Biochemist: The target is an HTH LytTR-type domain-containing protein from Runella.

Target sequence: MNLLPTSPGSTVTLLKDTPGTISLLRGSVTIGYDDIVRLEGESNYTRFVLANGRTLLTSRNIGFYESLLPENFLRVHKRCILNRAYVTEKCKGYVRMSDGAEVEVARRKRRIVKTRNA

Starting antibody Fv: VH: EVKLVESGGGLGQPGGSLRLSCATSGFTFGDFAMNWARQPPGKALEWLGFITNKIAKGTTEYSASVKGRFTISRDNSQGILYLQMNTLRAEDSATYYCARVNSENIGYWGQGTSVTVSS VL: DVLMTQTPLSLPVSLGDQASISCRFSQSLLDPNERWSFEWYLQKSGQSPKLLIYKVSSRASGVPDRFSGSGSGTDFTLKISRVEAEDLGVYYCFQADLYTGTFGGGTKLEIK

Here is the predicted structure of the unmutated complex.
Amino acid sequence: MNLLPTSPGSTVTLLKDTPGTISLLRGSVTIGYDDIVRLEGESNYTRFVLANGRTLLTSRNIGFYESLLPENFLRVHKRCILNRAYVTEKCKGYVRMSDGAEVEVARRKRRIVKTRNA
Amino acid sequence: EVKLVESGGGLGQPGGSLRLSCATSGFTFGDFAMNWARQPPGKALEWLGFITNKIAKGTTEYSASVKGRFTISRDNSQGILYLQMNTLRAEDSATYYCARVNSENIGYWGQGTSVTVSS
Amino acid sequence: DVLMTQTPLSLPVSLGDQASISCRFSQSLLDPNERWSFEWYLQKSGQSPKLLIYKVSSRASGVPDRFSGSGSGTDFTLKISRVEAEDLGVYYCFQADLYTGTFGGGTKLEIK
Repeated sequence: MNLLPTSPGSTVTLLKDTPGTISLLRGSVTIGYDDIVRLEGESNYTRFVLANGRTLLTSRNIGFYESLLPENFLRVHKRCILNRAYVTEKCKGYVRMSDGAEVEVARRKRRIVKTRNA
Repeated sequence: EVKLVESGGGLGQPGGSLRLSCATSGFTFGDFAMNWARQPPGKALEWLGFITNKIAKGTTEYSASVKGRFTISRDNSQGILYLQMNTLRAEDSATYYCARVNSENIGYWGQGTSVTVSS
Repeated sequence: DVLMTQTPLSLPVSLGDQASISCRFSQSLLDPNERWSFEWYLQKSGQSPKLLIYKVSSRASGVPDRFSGSGSGTDFTLKISRVEAEDLGVYYCFQADLYTGTFGGGTKLEIK
């Protein structure tokens, strides 16, 4: 992993994860964005729901990850960030995900879900 | 109801090949990752590999015991999971199960299909 | 691959006893609350495995509340508070990460 400066004269900041990936568990696990179906908040923990049918529970709250994920990940309510690539059906007030989950979409988020999937 | 039915088992020859099928119904097959596992007679369950769903492009991973010899594939239009077993060995004799193992839902297993590889 | 050690291999009980089955695997996460999926299965004689517990402690649909799962880090436990005849069979733990899955070696729950 190469280090890049974030601004002139600043301390060197590590690159974001390998392109197309997120680094978890203090770098011991690297997951491709395309392998993530959604994130679910569990109290102060976050559960990554993965395309292989497994989950990973991390010790960070869900808000920590929101800025680390690319634009196809959408925070649809306080306890869920979904990957729009895995939405299989858009319904009134919720979406259905590829793992069979139905995820409620907060009212202020419904327009974003509709327009960015067109 | 979710249903998984394995078929294609039987007698194989060392160095030969068999292809197992897992017919599915009761769910949108293409949305789910699928697994194969096996159980030799009188022994423990052994995980063999998985294949990811359609959106994740059906990528596969395998246990070391079968990597390079077995291939998992899927036909999302027909809802069928496959296990292509090449270079068969006597230790491949087992009951083979397909499974849909979920992060959020009840796991589903087929009834199994028996493979015997003569020594 | 991850080494999974399940104990005991055989667990003779009387009906009504409490039973406890343990799994330990060779790799640990630094935080004991950070973990991959972990499951328990029961396989009765002549049957396919059936899911009992997923996500360490969540009971699958139809599983009686006498079954409980717990654990963190590398150590996980299945407890049965009062063994009934329908609980007899072979129990397996299962752990998987991005690339591999591993079953424990099995625990045969049987009558003394």

Structural biologist: All structures and outcomes here are computed from modelled interfaces, not measured.

Biochemist: I number each chain sequentially, with H: for heavy, L: for light and no prefix for the target. What does A to K at position L:96 do?

Structural biologist: L:A96, in CDR-L3, rests against R54. The variant is a far poorer predicted binder than the start. It has no reliable placement on the target, perhaps because lysine crowds and repels that arginine.

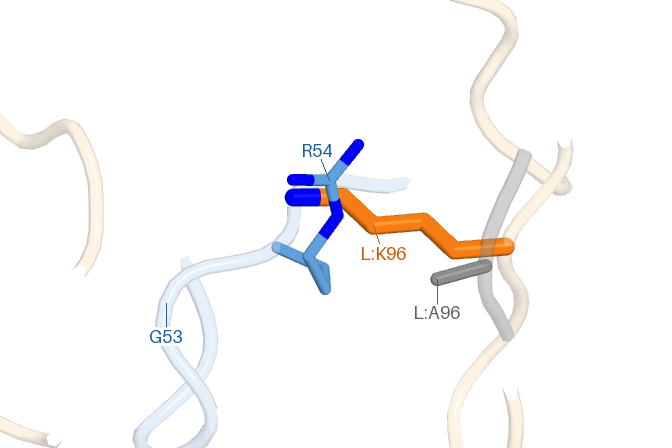
A to K at position L:96 near G53 and R54, overlaid on the earlier pose, with the old side chain gray, the new orange and target residues blue. The close-ups each come from a single predicted structure, whose polar contacts are dashed; the description keeps to bonds found in a majority of the models.

Biochemist: And K to R at position L:55?

Structural biologist: L:K55, in CDR-L2, lies against the similarly charged R47. Predicted binding is about the same. Arginine keeps both the contact and the likely repulsion, while H:S103 loses a backbone hydrogen bond to G53.

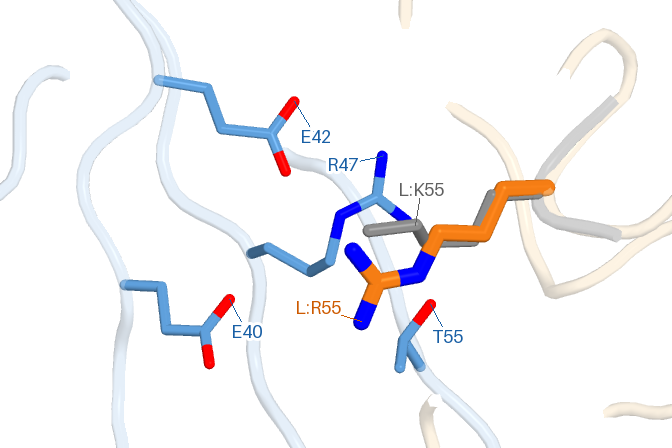
K to R at position L:55, with E40, E42, R47 and T55.

Biochemist: What about L to N at position L:30?

Structural biologist: L:L30, in CDR-L1, has no consistent target partner. The prediction hardly moves. Asparagine only grazes L25 and R26, probably too lightly to matter.

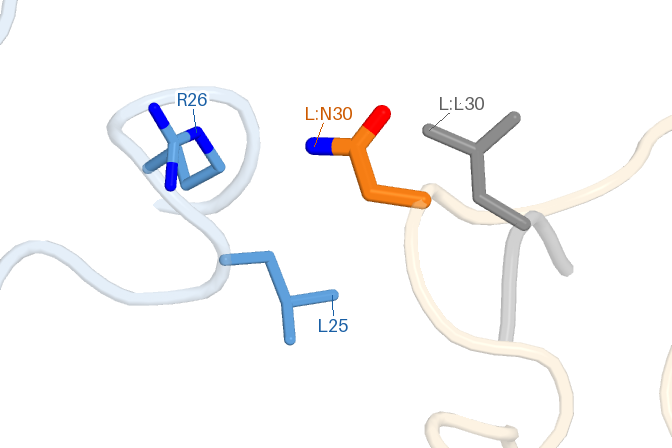
L to N at position L:30, with L25 and R26.

Biochemist: How does A to L at position H:33 fare?

Structural biologist: H:A33, in CDR-H1, sits against N52. Leucine makes a much poorer predicted binder. No convincing pose emerges, which suggests too little room for a larger side chain.

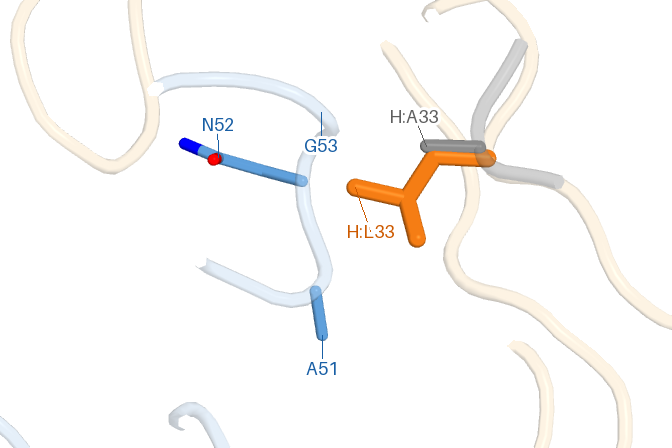
A to L at position H:33, overlaid on the earlier pose near A51, N52 and G53.

Biochemist: And R to Y at position L:35?

Structural biologist: L:R35, in CDR-L1, pairs its backbone with that of L57 and brings positive charge near R47. This step leaves predicted binding essentially level. Tyrosine keeps the pairing and leans on L57, and the L:S37 backbone gains a hydrogen bond to R54. Some cost of fitting the ring may offset the relief from repulsion.

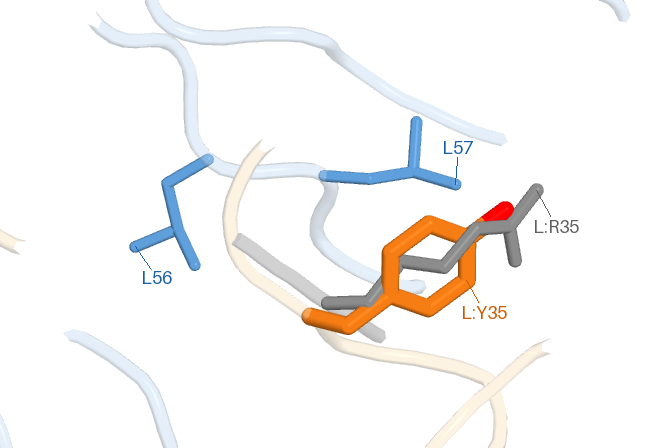
R to Y at position L:35, with L56 and L57.

Biochemist: What happens with N to L at position L:33?

Structural biologist: L:N33, in CDR-L1, touches Y45 and hydrogen-bonds to it. The result is a poorer predicted binder, so the start remains the running best. Leucine still touches Y45 but cannot supply the hydrogen bond, which probably explains the loss.

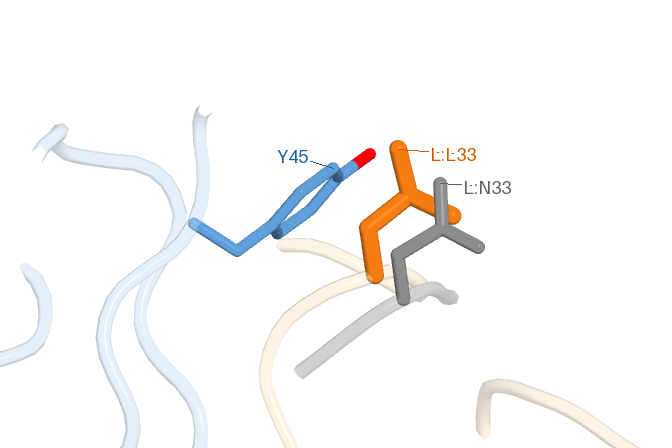
N to L at position L:33, with Y45.

Biochemist: And N to P at position H:53?

Structural biologist: H:N53, in CDR-H2, hydrogen-bonds to S98. Proline gives a better predicted binder, which becomes the running best. It trades that bond for contact with A51. Elsewhere H:F32 meets G100 and H:V101 meets G53, while H:S103 loses its backbone bond to G53. Proline's rigid, nonpolar ring may steady the loop against the small alanine.

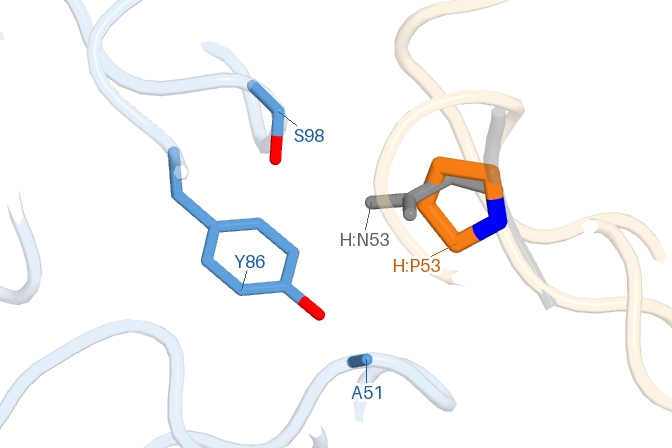
N to P at position H:53, with A51, Y86 and S98.

Biochemist: What comes of F to D at position L:94?

Structural biologist: L:F94, in CDR-L3, presses against R54. This is a far poorer predicted binder than the running best, with no dependable pose. An aromatic face can support arginine, and apparently a short acid cannot replace it despite the opposite charge.

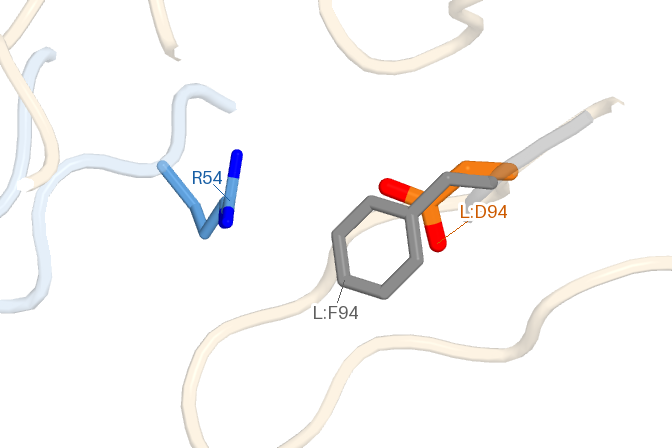
F to D at position L:94, overlaid on the earlier pose near R54.

Biochemist: How about R to Q at position L:35?

Structural biologist: L:R35 still sits near R47 and pairs with the L57 backbone, and now also leans on L57. The edit yields a better predicted binder and is carried forward. Glutamine keeps both L57 contacts and hydrogen-bonds to R47, although L:E34 loses its packing and backbone bond with S59. A flexible, neutral side chain probably eases repulsion without adding bulk.

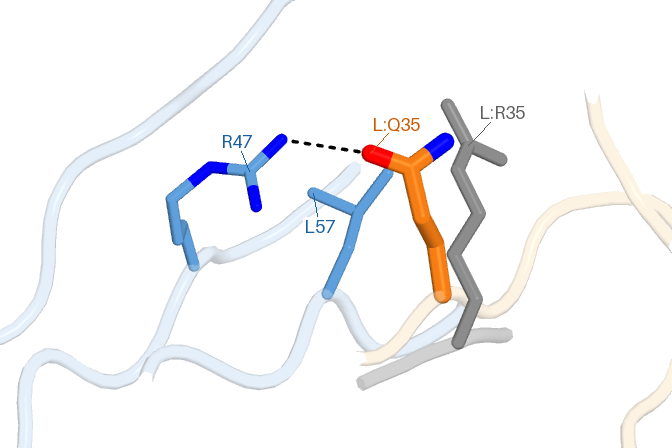
R to Q at position L:35, with R47 and L57.

Biochemist: And D to Q at position L:97?

Structural biologist: L:D97, in CDR-L3, hydrogen-bonds to R54 through its backbone. The variant is a comparable predicted binder, so aspartate stays. The bond survives, presumably because it needs no particular side chain, and H:E104 picks up contact with V49.

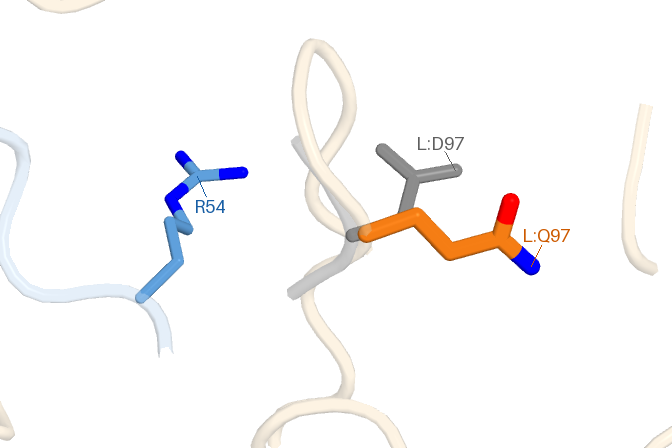
D to Q at position L:97, with R54.

Biochemist: What does E to A at position H:104 do?

Structural biologist: H:E104, in CDR-H3, forms a salt bridge with R38 but lies near the negative E40. Little changes in predicted binding, and the edit is dropped. Alanine merely brushes R38 and D99. Losing an attraction and a repulsion together may roughly cancel out.

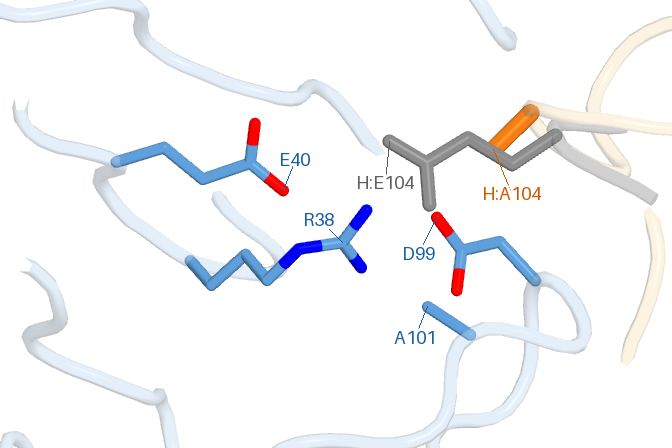
E to A at position H:104, with R38, E40, D99 and A101.

Biochemist: And A to E at position L:96?

Structural biologist: L:A96 still rests against R54. Glutamate makes a much poorer predicted binder, and its placement is uncertain. Since both charges fare badly here, size is a likelier problem than the sign of the charge.

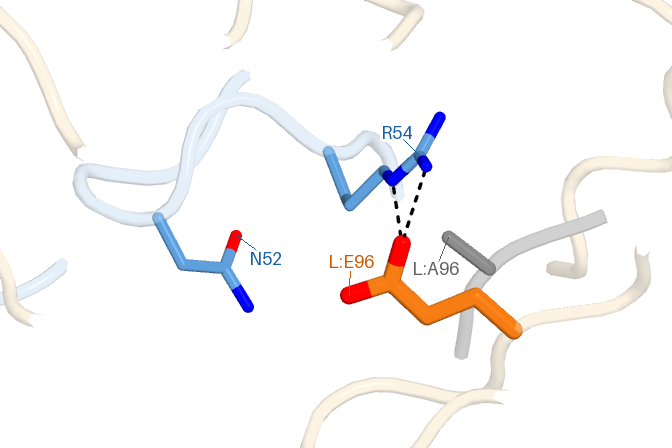
A to E at position L:96, with N52 and R54.

Biochemist: What about Y to N at position L:99?

Structural biologist: L:Y99, in CDR-L3, only skims R54. This step produces a better predicted binder, the new running best. Asparagine skims R54 too, while L:L98 regains a contact with I31 and L:E34 loses one with T58. The loop may settle more easily, but the contacts do not clearly explain the gain.

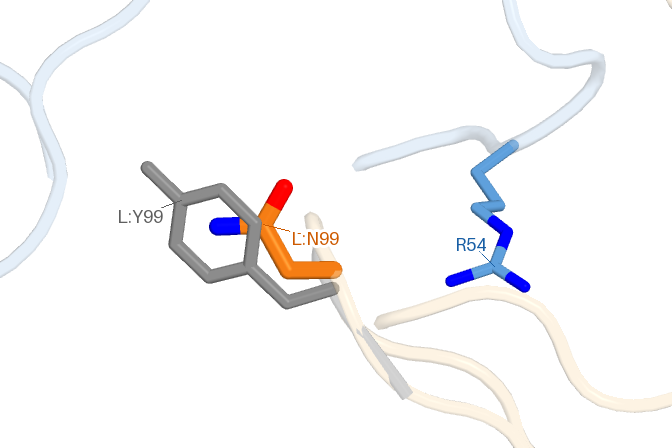
Y to N at position L:99, with R54.

Biochemist: How does F to V at position H:50 fare?

Structural biologist: H:F50, in CDR-H2, lies against both N52 and R54. With valine, the design is a far poorer predicted binder. Valine reaches only N52. L:L98 loses I31, and L25 meets L:L30 instead of L:W36. The smaller side chain probably leaves R54 short of aromatic support.

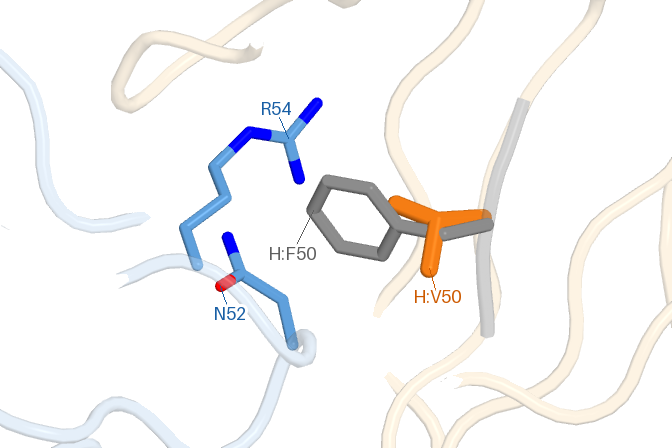
F to V at position H:50 near N52 and R54, with the earlier binder overlaid on the new pose.

Biochemist: And Q to Y at position L:35?

Structural biologist: In the running best, L:Q35 retains its L57 contacts, though no longer its bond to R47. Tyrosine gives a poorer predicted binder. The L57 contacts persist, H:F32 gains G100, and L:E34 gains T58 and a bond to the S59 backbone. However, L:D31 and L:E34 lose salt bridges to R26, and L:W36 loses L25. The ring may shift CDR-L1, a cost that would fit tyrosine matching the repelled arginine but trailing glutamine.

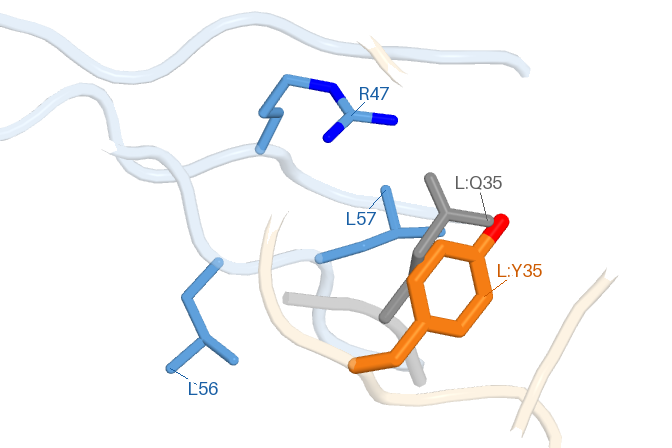
Q to Y at position L:35, with R47, L56 and L57.

Biochemist: Which design is best overall?

Structural biologist: The one carrying N to P at position H:53, R to Q at position L:35 and Y to N at position L:99. It is a far better predicted binder than the start, with a confidently modelled interface.

Its sequence: VH: EVKLVESGGGLGQPGGSLRLSCATSGFTFGDFAMNWARQPPGKALEWLGFITPKIAKGTTEYSASVKGRFTISRDNSQGILYLQMNTLRAEDSATYYCARVNSENIGYWGQGTSVTVSS VL: DVLMTQTPLSLPVSLGDQASISCRFSQSLLDPNEQWSFEWYLQKSGQSPKLLIYKVSSRASGVPDRFSGSGSGTDFTLKISRVEAEDLGVYYCFQADLNTGTFGGGTKLEIK

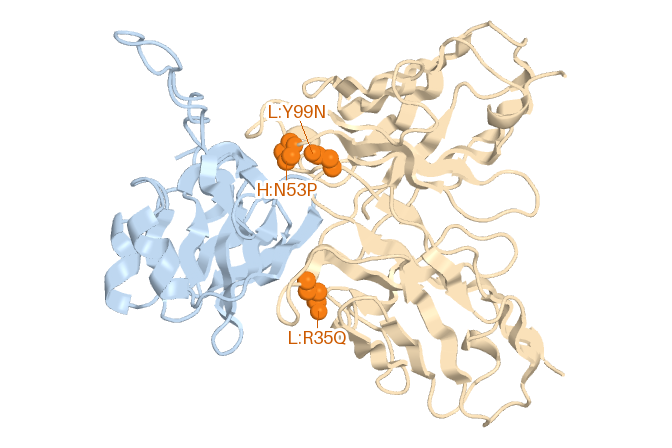
The whole final complex, with the target pale blue, the binder pale orange and the changed side chains as orange spheres.

Biochemist: So what does this target want from a binder?

Structural biologist: The predictions favor a close fit around N52 and R54, with small side chains at H:33 and L:96 and an aromatic ring at H:50. They also prefer phenylalanine to aspartate at L:94, although its R54 contact is absent from the final model.

Along the neighboring target strand, they favor a CDR-L1 that pairs backbones with T55 and L57, with neutral glutamine at L:35 and a hydrogen-bonding side chain at L:33 for Y45. L:W36 adds hydrophobic contact with L25, V29 and L56, though no step tests it. Proline at H:53 and asparagine at L:99 are also preferred.

The predictions argue against enlarging the two alanines, shrinking the two phenylalanines, making L:33 nonpolar, or placing positive charge or a bulky ring at L:35. Offering R54 an acid at L:94 or L:96 appears to be no substitute for fitting its shape.